# Designing a minibinder for a Bacillaceae intracellular proteinase inhibitor

Target sequence: MKKSYTWIGIALLLILSACGQGSNSPTTGSGGEEEVSDWSYDVKIDQVENEMDVTMTVTNHQDNESNLDFSSGQKYEIILRDESGEEVYRYSEGKMFTMALVIETVSPGESLSFTEKVSLEGLEVGEYELEAELLIIAIDGEELEDRDMFKEVLKVEIE

Starting binder: NLPPPDEFENLDDFYKYFSENAYRIDIYMEYDEDDDTYDVLVIVYPKDEPEPIIQTYRYVPPR

In silico complex, binder last:
Amino acid sequence: MKKSYTWIGIALLLILSACGQGSNSPTTGSGGEEEVSDWSYDVKIDQVENEMDVTMTVTNHQDNESNLDFSSGQKYEIILRDESGEEVYRYSEGKMFTMALVIETVSPGESLSFTEKVSLEGLEVGEYELEAELLIIAIDGEELEDRDMFKEVLKVEIE
Amino acid sequence: NLPPPDEFENLDDFYKYFSENAYRIDIYMEYDEDDDTYDVLVIVYPKDEPEPIIQTYRYVPPR
């Protein structure tokens, strides 16, 4: 029997159901016409004991299919930094990635999602900064103008 | 014929995969000092195919 794989393909992960509440600042920078972004990026963290599940989700809000280009087999990067700014975890460390272009197609209204389990073993209690980025370099063959479009930086408390 | 994986968790898995699927493997590595990584070129001679396969990887060494 061929081995099972732990591969996260396209998953329909709706909406940030943040457990925190009152946080939703209805920041409304838009005036007349509502500005509708073609894409959204969301990072969800679930911390249980000495593990942190980091889920990175990009959603196609267009009414058409689009291609997301990754320059290599590395689809994402996760970096954790301590209070001094020292990098204490990096997802890519120790890994090999193909250097071939990878293209992922996302249907209208659908999402592409990845989940990584981050071990917190051996880390001191304190406040950390988590950076989670999807390494997308182009959409439909056009290079991104904003390289941070799919990058989120979050504060994380490790107890 | 299976395409090689997009990533390997570590070097041991990398060597194991190719050793199980090829009768010969040529591996060339070059250090990239800008990124502190290695550019890896692999020429794979599959057990059940006549054509060699060329694969390139970036290895991110442990700190």

All structures are computed, and each replacement's effect is inferred from a predicted interface rather than measured.

## 1. D39Y + R58V

In the starting binder, our first baseline, Asp39 grazes target Met99. Strand residue Arg58 lies against that methionine and pairs its backbone with target Phe97. What happens with tyrosine and valine in their places?

Result: Computed binding falls sharply, and the baseline stays. No reliable pose emerges, and either replacement could be responsible.

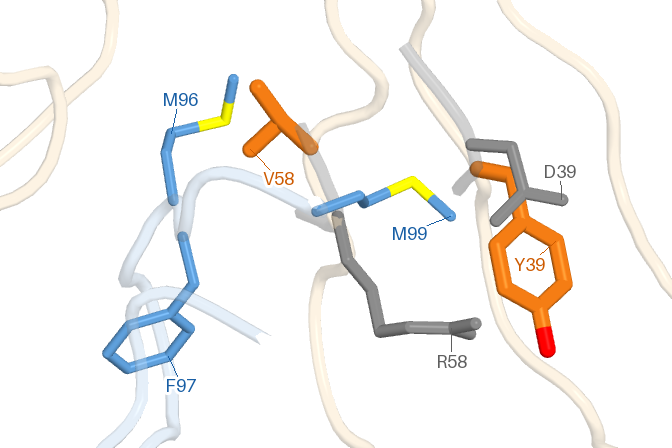
D39Y + R58V near target Met96, Phe97 and Met99, with old side chains gray, new ones orange and target residues blue. In every panel, a dashed line is a polar contact in that particular model; the description keeps to bonds found in a majority of the models.

## 2. E9Y

The binder's loop residue Glu9 forms a salt bridge with target Lys95. How does an uncharged aromatic compare?

Result: The modelled interaction is about as strong, so Glu9 stays. Tyr9 only brushes target Gly94 and Lys95 in a shifted pose, suggesting that the salt bridge is dispensable.

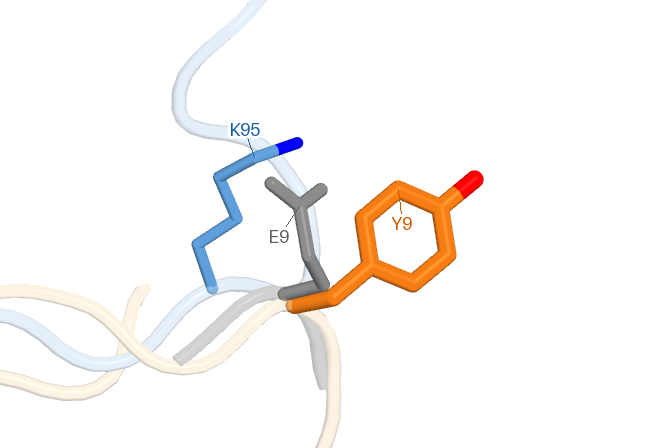
E9Y beside target Lys95.

## 3. R58I

Binder Arg58 contacts target Phe97 and Met99. What does isoleucine do here on its own?

Result: It is expected to hurt badly and is dropped. The model cannot place the binder with confidence. A short, greasy side chain may be a poor substitute for arginine's flexible stem and polar tip.

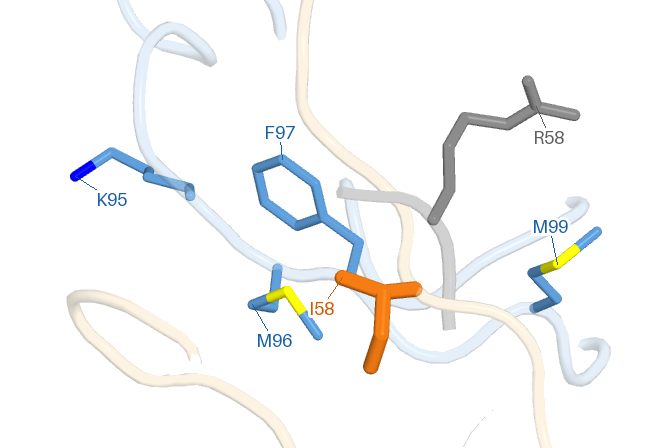
R58I with target Lys95, Met96, Phe97 and Met99.

## 4. P5E + F14Y

Binder Pro5 skims target Thr98 from a loop, while Phe14, in the first helix, rests on target Met96. What follows from adding a charge and a hydroxyl, respectively?

Result: Computed binding goes down, leaving the baseline in place. Without a dependable pose, a loosened loop and a hydroxyl crowding Met96 are only possible explanations.

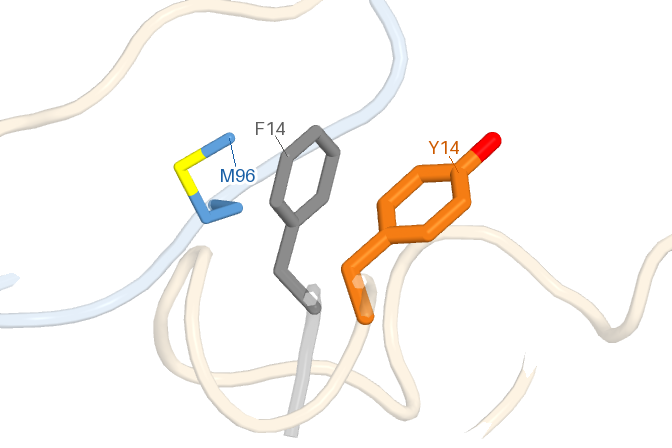
F14Y next to target Met96.

## 5. F14L + Y57F

Binder Phe14 touches target Met96, and strand residue Tyr57 spans target Met96, Phe97 and Thr98. How do leucine and phenylalanine fare?

Result: Predicted binding holds level, and neither is adopted. The pose shifts, with Leu14 still on Met96 and Phe57 on Phe97 and Thr98, though binder residues 8 and 57 no longer pack against Met96. Neither the ring at 14 nor the hydroxyl at 57 appears essential.

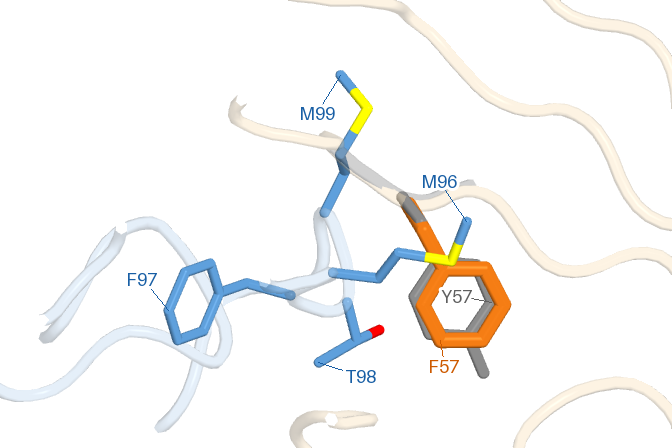
Y57F alongside target Met96, Phe97, Thr98 and Met99.

## 6. F8I

Binder Phe8, in the loop, meets target Met96 through both side-chain packing and a backbone hydrogen bond. What does isoleucine change?

Result: Computed binding hardly moves, so Phe8 remains. In the adjusted pose, Ile8 loses the packing but keeps the hydrogen bond, which may be the more important contact.

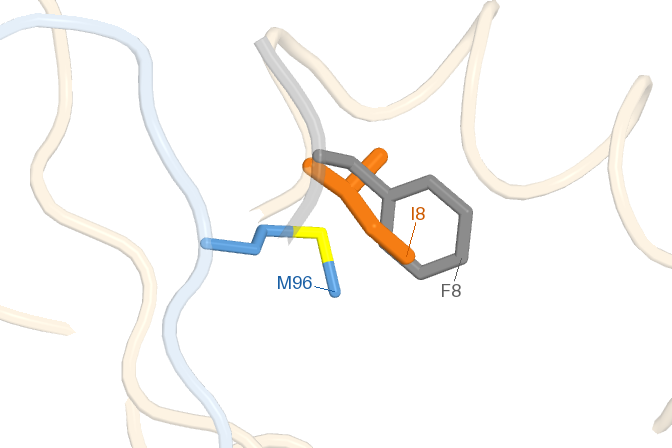
F8I beside target Met96.

## 7. T56I + R58L

Binder Thr56 and Arg58 both lean on target Met99 and pair their backbones with Met99 and Phe97, respectively. What if both become hydrophobic?

Result: The modelled interaction gets much weaker, no trustworthy pose remains, and the pair is discarded. The effects cannot be separated, but valine, isoleucine and leucine at 58 have now all accompanied large losses.

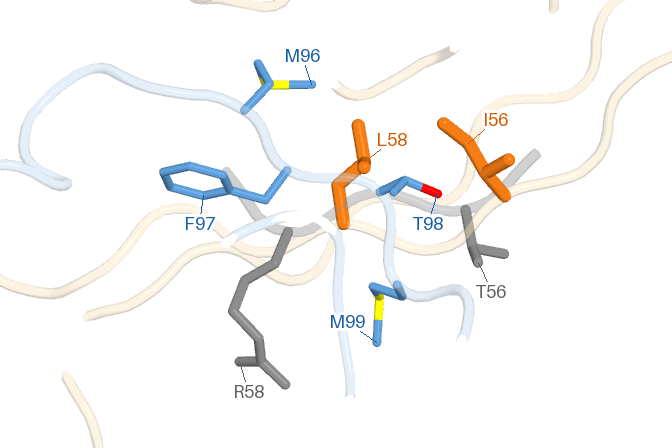
R58L + T56I near target Met96, Phe97, Thr98 and Met99.

## 8. R58Q + V60I

Along the strand from Arg58, binder Val60 touches target Ser92, Glu93 and Phe97 and makes backbone hydrogen bonds with Gly94 and Lys95. What do glutamine at 58 and isoleucine at 60 bring?

Result: Little changes in computed binding, and the baseline stands. Gln58 preserves arginine's contacts. As the pose shifts, Ile60 keeps its backbone pairing but leaves Glu93, and binder Arg63 loses its hydrogen bond to that residue. Position 58 seems to need a flexible, polar-tipped side chain more than a charge.

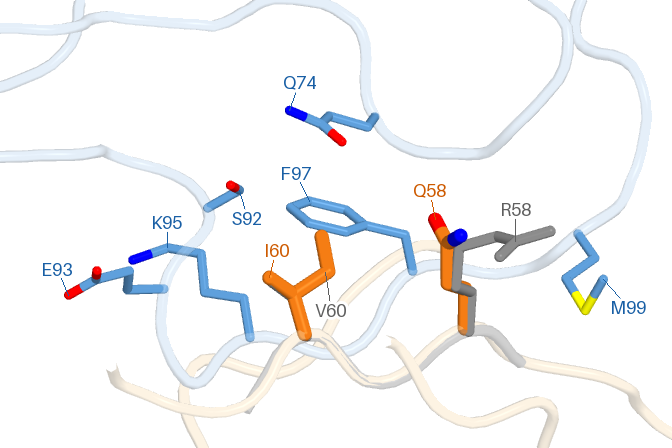
V60I + R58Q among target Gln74, Ser92, Glu93, Lys95, Phe97 and Met99.

## 9. Y57E

Binder Tyr57 covers target Met96, Phe97 and Thr98. How does glutamate suit this spot?

Result: The replacement is expected to hurt and is not kept. The pose becomes uncertain, plausibly because burying a charge against this largely nonpolar patch is costly.

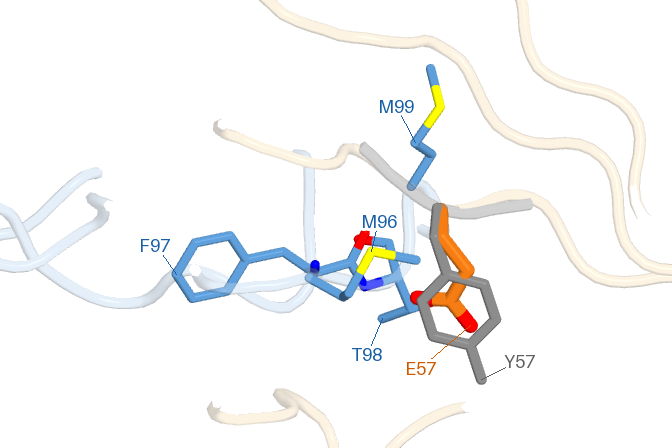
Y57E with target Met96, Phe97, Thr98 and Met99.

## 10. D6L + Y57L

The binder's loop residue Asp6 forms a salt bridge with target Lys75, touches Gly73 and Thr98, and pairs its backbone with Thr98. Tyr57 lies along target Met96 to Thr98. What happens with leucine at both positions?

Result: Computed binding goes up, and this design becomes the baseline. Leu6 gives up the salt bridge and packs against target Gly73 and Val102, retaining its backbone bond. Leu57 keeps tyrosine's partners. In the shifted pose, binder Pro5 gains a backbone hydrogen bond to Thr98, while Thr56 and Val60 lose some packing. The new hydrophobic contact may help, but neither replacement is tested alone.

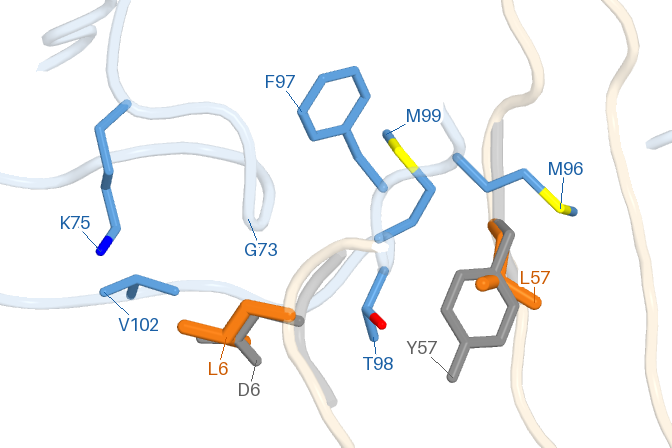
D6L + Y57L among target Gly73, Lys75, Met96 to Met99, and Val102.

## 11. I27F + Y59M

Binder Ile27, in the first strand, has no lasting target contact, whereas Tyr59 lies over target Gly94 and Met96. How do phenylalanine and methionine compare?

Result: Predicted binding drops steeply, so both are set aside. Met59 reaches only Met96, and Phe27 stays off the target. The binder shifts, losing contacts from Pro5, Leu6 and Val40 while gaining packing at Gln55 and Thr56. A flat ring may cover glycine better, although Phe27 could also disturb the fold.

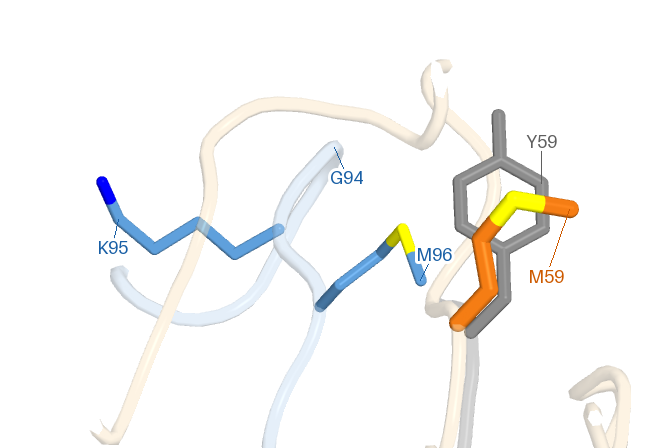
Y59M near target Gly94, Lys95 and Met96.

## 12. I25Y

Binder Ile25, also in the first strand, makes no persistent contact with the target. What does tyrosine do there?

Result: The modelled interaction gets stronger, and I25Y joins the baseline. Tyr25 packs against target Tyr5 and pairs backbones with it. The pose moves, bringing binder Gln55 onto target Thr98 with a hydrogen bond and taking binder Leu11 off Met96. Engaging the target's N-terminal segment may explain the gain, though that contact lies outside the main site.

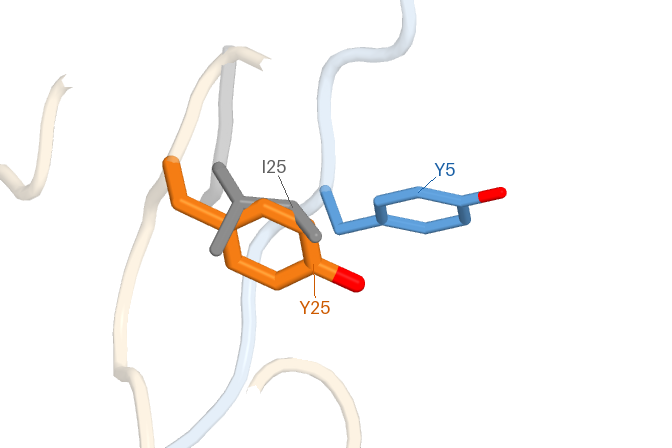
I25Y beside target Tyr5.

## 13. P4L + F18L

Binder Pro4, in the loop, just brushes target Leu12, and helical Phe18 has no regular target partner. What if both become leucine?

Result: The pair is expected to help and is carried forward. Leu4 merely grazes target Thr98, and Leu18 stays clear, so direct contacts explain little. The effect may be indirect: binder Glu7 gains a salt bridge with target Lys95, Leu6 packs on Gly73 and Leu11 returns to Met96, although Gln55 loses its hydrogen bond to Thr98.

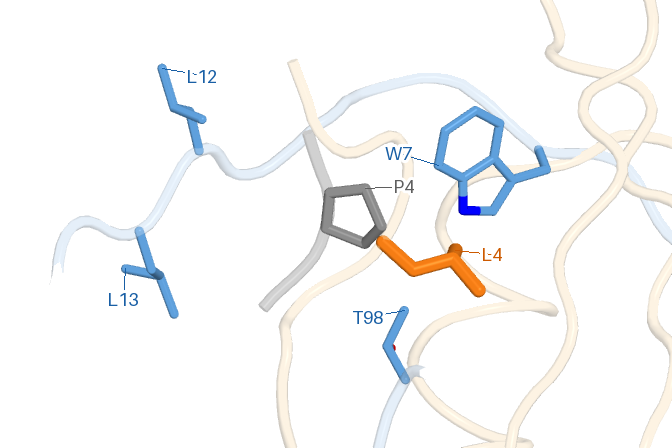
P4L with target Trp7, Leu12, Leu13 and Thr98.

## 14. L6I

Binder Leu6 sits against target Gly73 and Val102 and pairs its backbone with Thr98. What does its isomer do?

Result: Computed binding goes down a long way, and leucine stays. In a shifted pose, Ile6 keeps the Gly73 and Thr98 contacts but misses Val102. Branching nearer the backbone probably spoils the fit, so hydrophobicity alone seems insufficient.

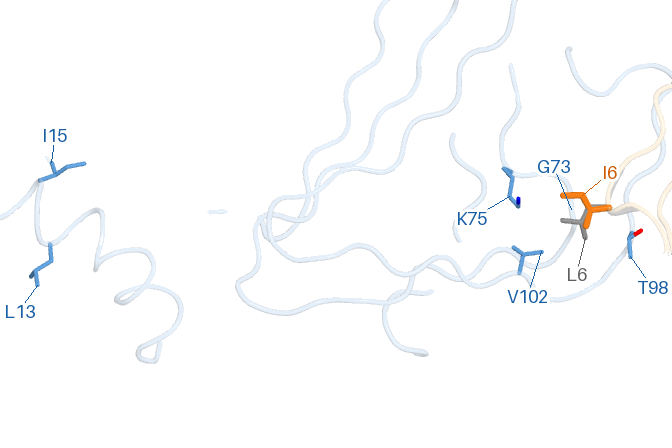
L6I near target Gly73, Lys75, Thr98 and Val102.

## 15. L4Y + F8M

Binder Leu4 grazes target Thr98, while Phe8 packs and pairs backbones with target Met96. How does the loop respond to tyrosine and methionine?

Result: A much weaker modelled interaction leaves the baseline unchanged. Tyr4 packs against Thr98 and binder Arg58 gains a hydrogen bond to target Gln74, but Met8 loses its backbone bond. Binder Leu6, Leu11 and Gln55 also lose packing as the pose moves. Since Ile8 kept that bond at little cost, its loss may matter, though either replacement could be the cause.

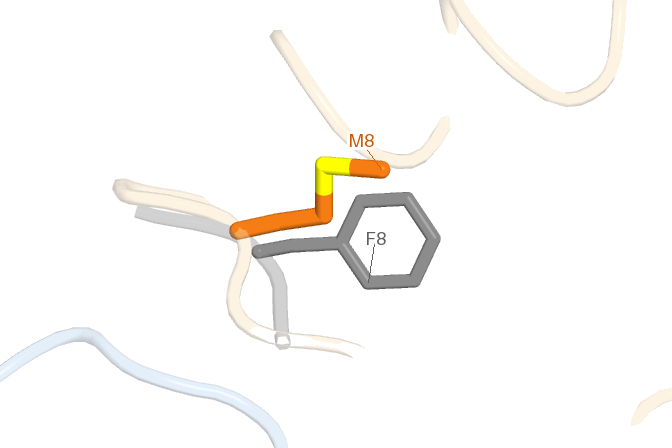
F8M, with no target residue close enough to be drawn.

## 16. P5W + D26A

Binder Pro5 hydrogen-bonds through its backbone to target Thr98, and strand residue Asp26 has no stable target contact. What do tryptophan and alanine bring?

Result: They are expected to hurt greatly and are dropped. Trp5 settles on target Gly73, Thr98 and Val102, apparently displacing binder Leu6 from Gly73 and Val102. Leu6 gains a backbone bond to Thr98, but binder Glu7 loses its hydrogen bond to target Tyr91. Ala26 makes no lasting contact, yet its share of the loss is unknown.

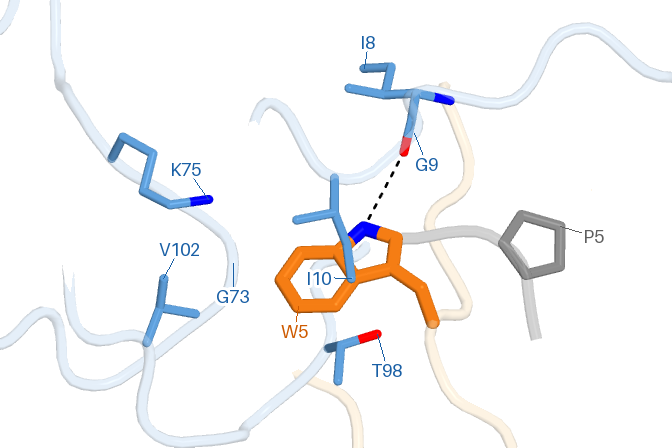
P5W near target Gly73, Lys75, Thr98 and Val102.

## 17. P46I + Q55L

The binder's loop residue Pro46 stays off the target. Strand residue Gln55 touches target Thr98 and hydrogen-bonds to the backbone of Met99. What follows with isoleucine and leucine?

Result: Computed binding is essentially unchanged, and neither is kept. Neither new residue holds a target contact, but binder Leu4 packs against Thr98 in the shifted pose, perhaps compensating.

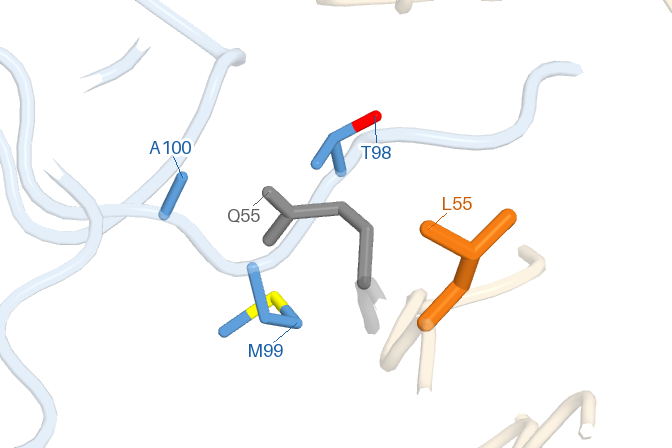
Q55L with target Thr98, Met99 and Ala100.

## 18. N10T

Binder Asn10, in the loop, lightly touches target Gly94. How does threonine compare?

Result: The modelled interaction stays much the same, as does the baseline. Despite a shift in pose, Thr10 is equally peripheral, which probably explains the indifference.

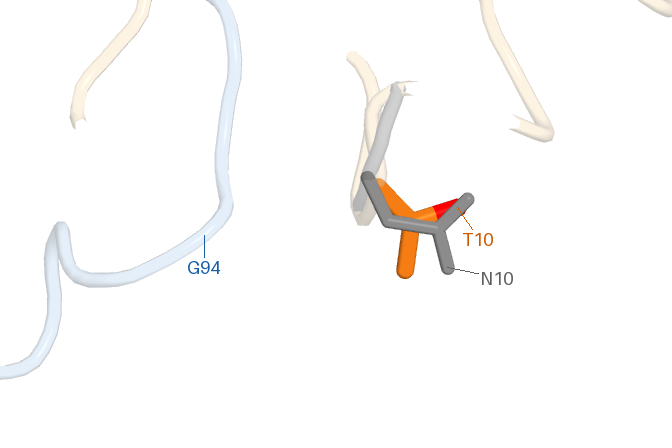
N10T beside target Gly94.

## What the predictions favor

The best design is design 13, carrying P4L + D6L + F18L + I25Y + Y57L. Its predicted interface is confident, and its computed binding is far stronger than the starting binder's.

Final binder: NLPLPLEFENLDDFYKYLSENAYRYDIYMEYDEDDDTYDVLVIVYPKDEPEPIIQTLRYVPPR

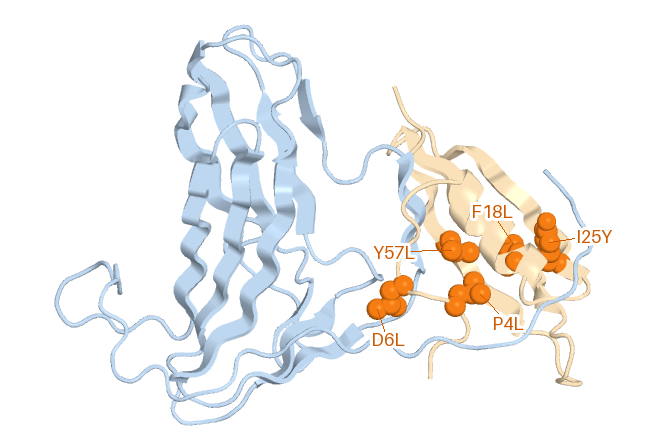
The final complex, with the target pale blue, the binder pale orange and side chains that differ from the start as orange spheres.

The predictions favor gripping target Gly94 to Met99 through backbone hydrogen bonds, from binder residues 56, 58 and 60 in the strand and 6 and 8 in the loop. Binder Phe8, Leu11, Phe14, Val40, Leu57 and Tyr59 surround target Met96 with largely nonpolar surface.

Position 6 favors leucine reaching target Val102, position 57 an uncharged hydrophobic residue, and position 58 a long, polar-tipped one. Tyrosine is favored at 25 and, less certainly, at 59. Binder positions 9, 10 and 55 appear more forgiving.

The models argue against isoleucine at 6, glutamate at 57 and aliphatic side chains at 58. Paired replacements also suggest avoiding bulk at 5 that displaces Leu6, and loop changes that break the backbone bond to target Met96.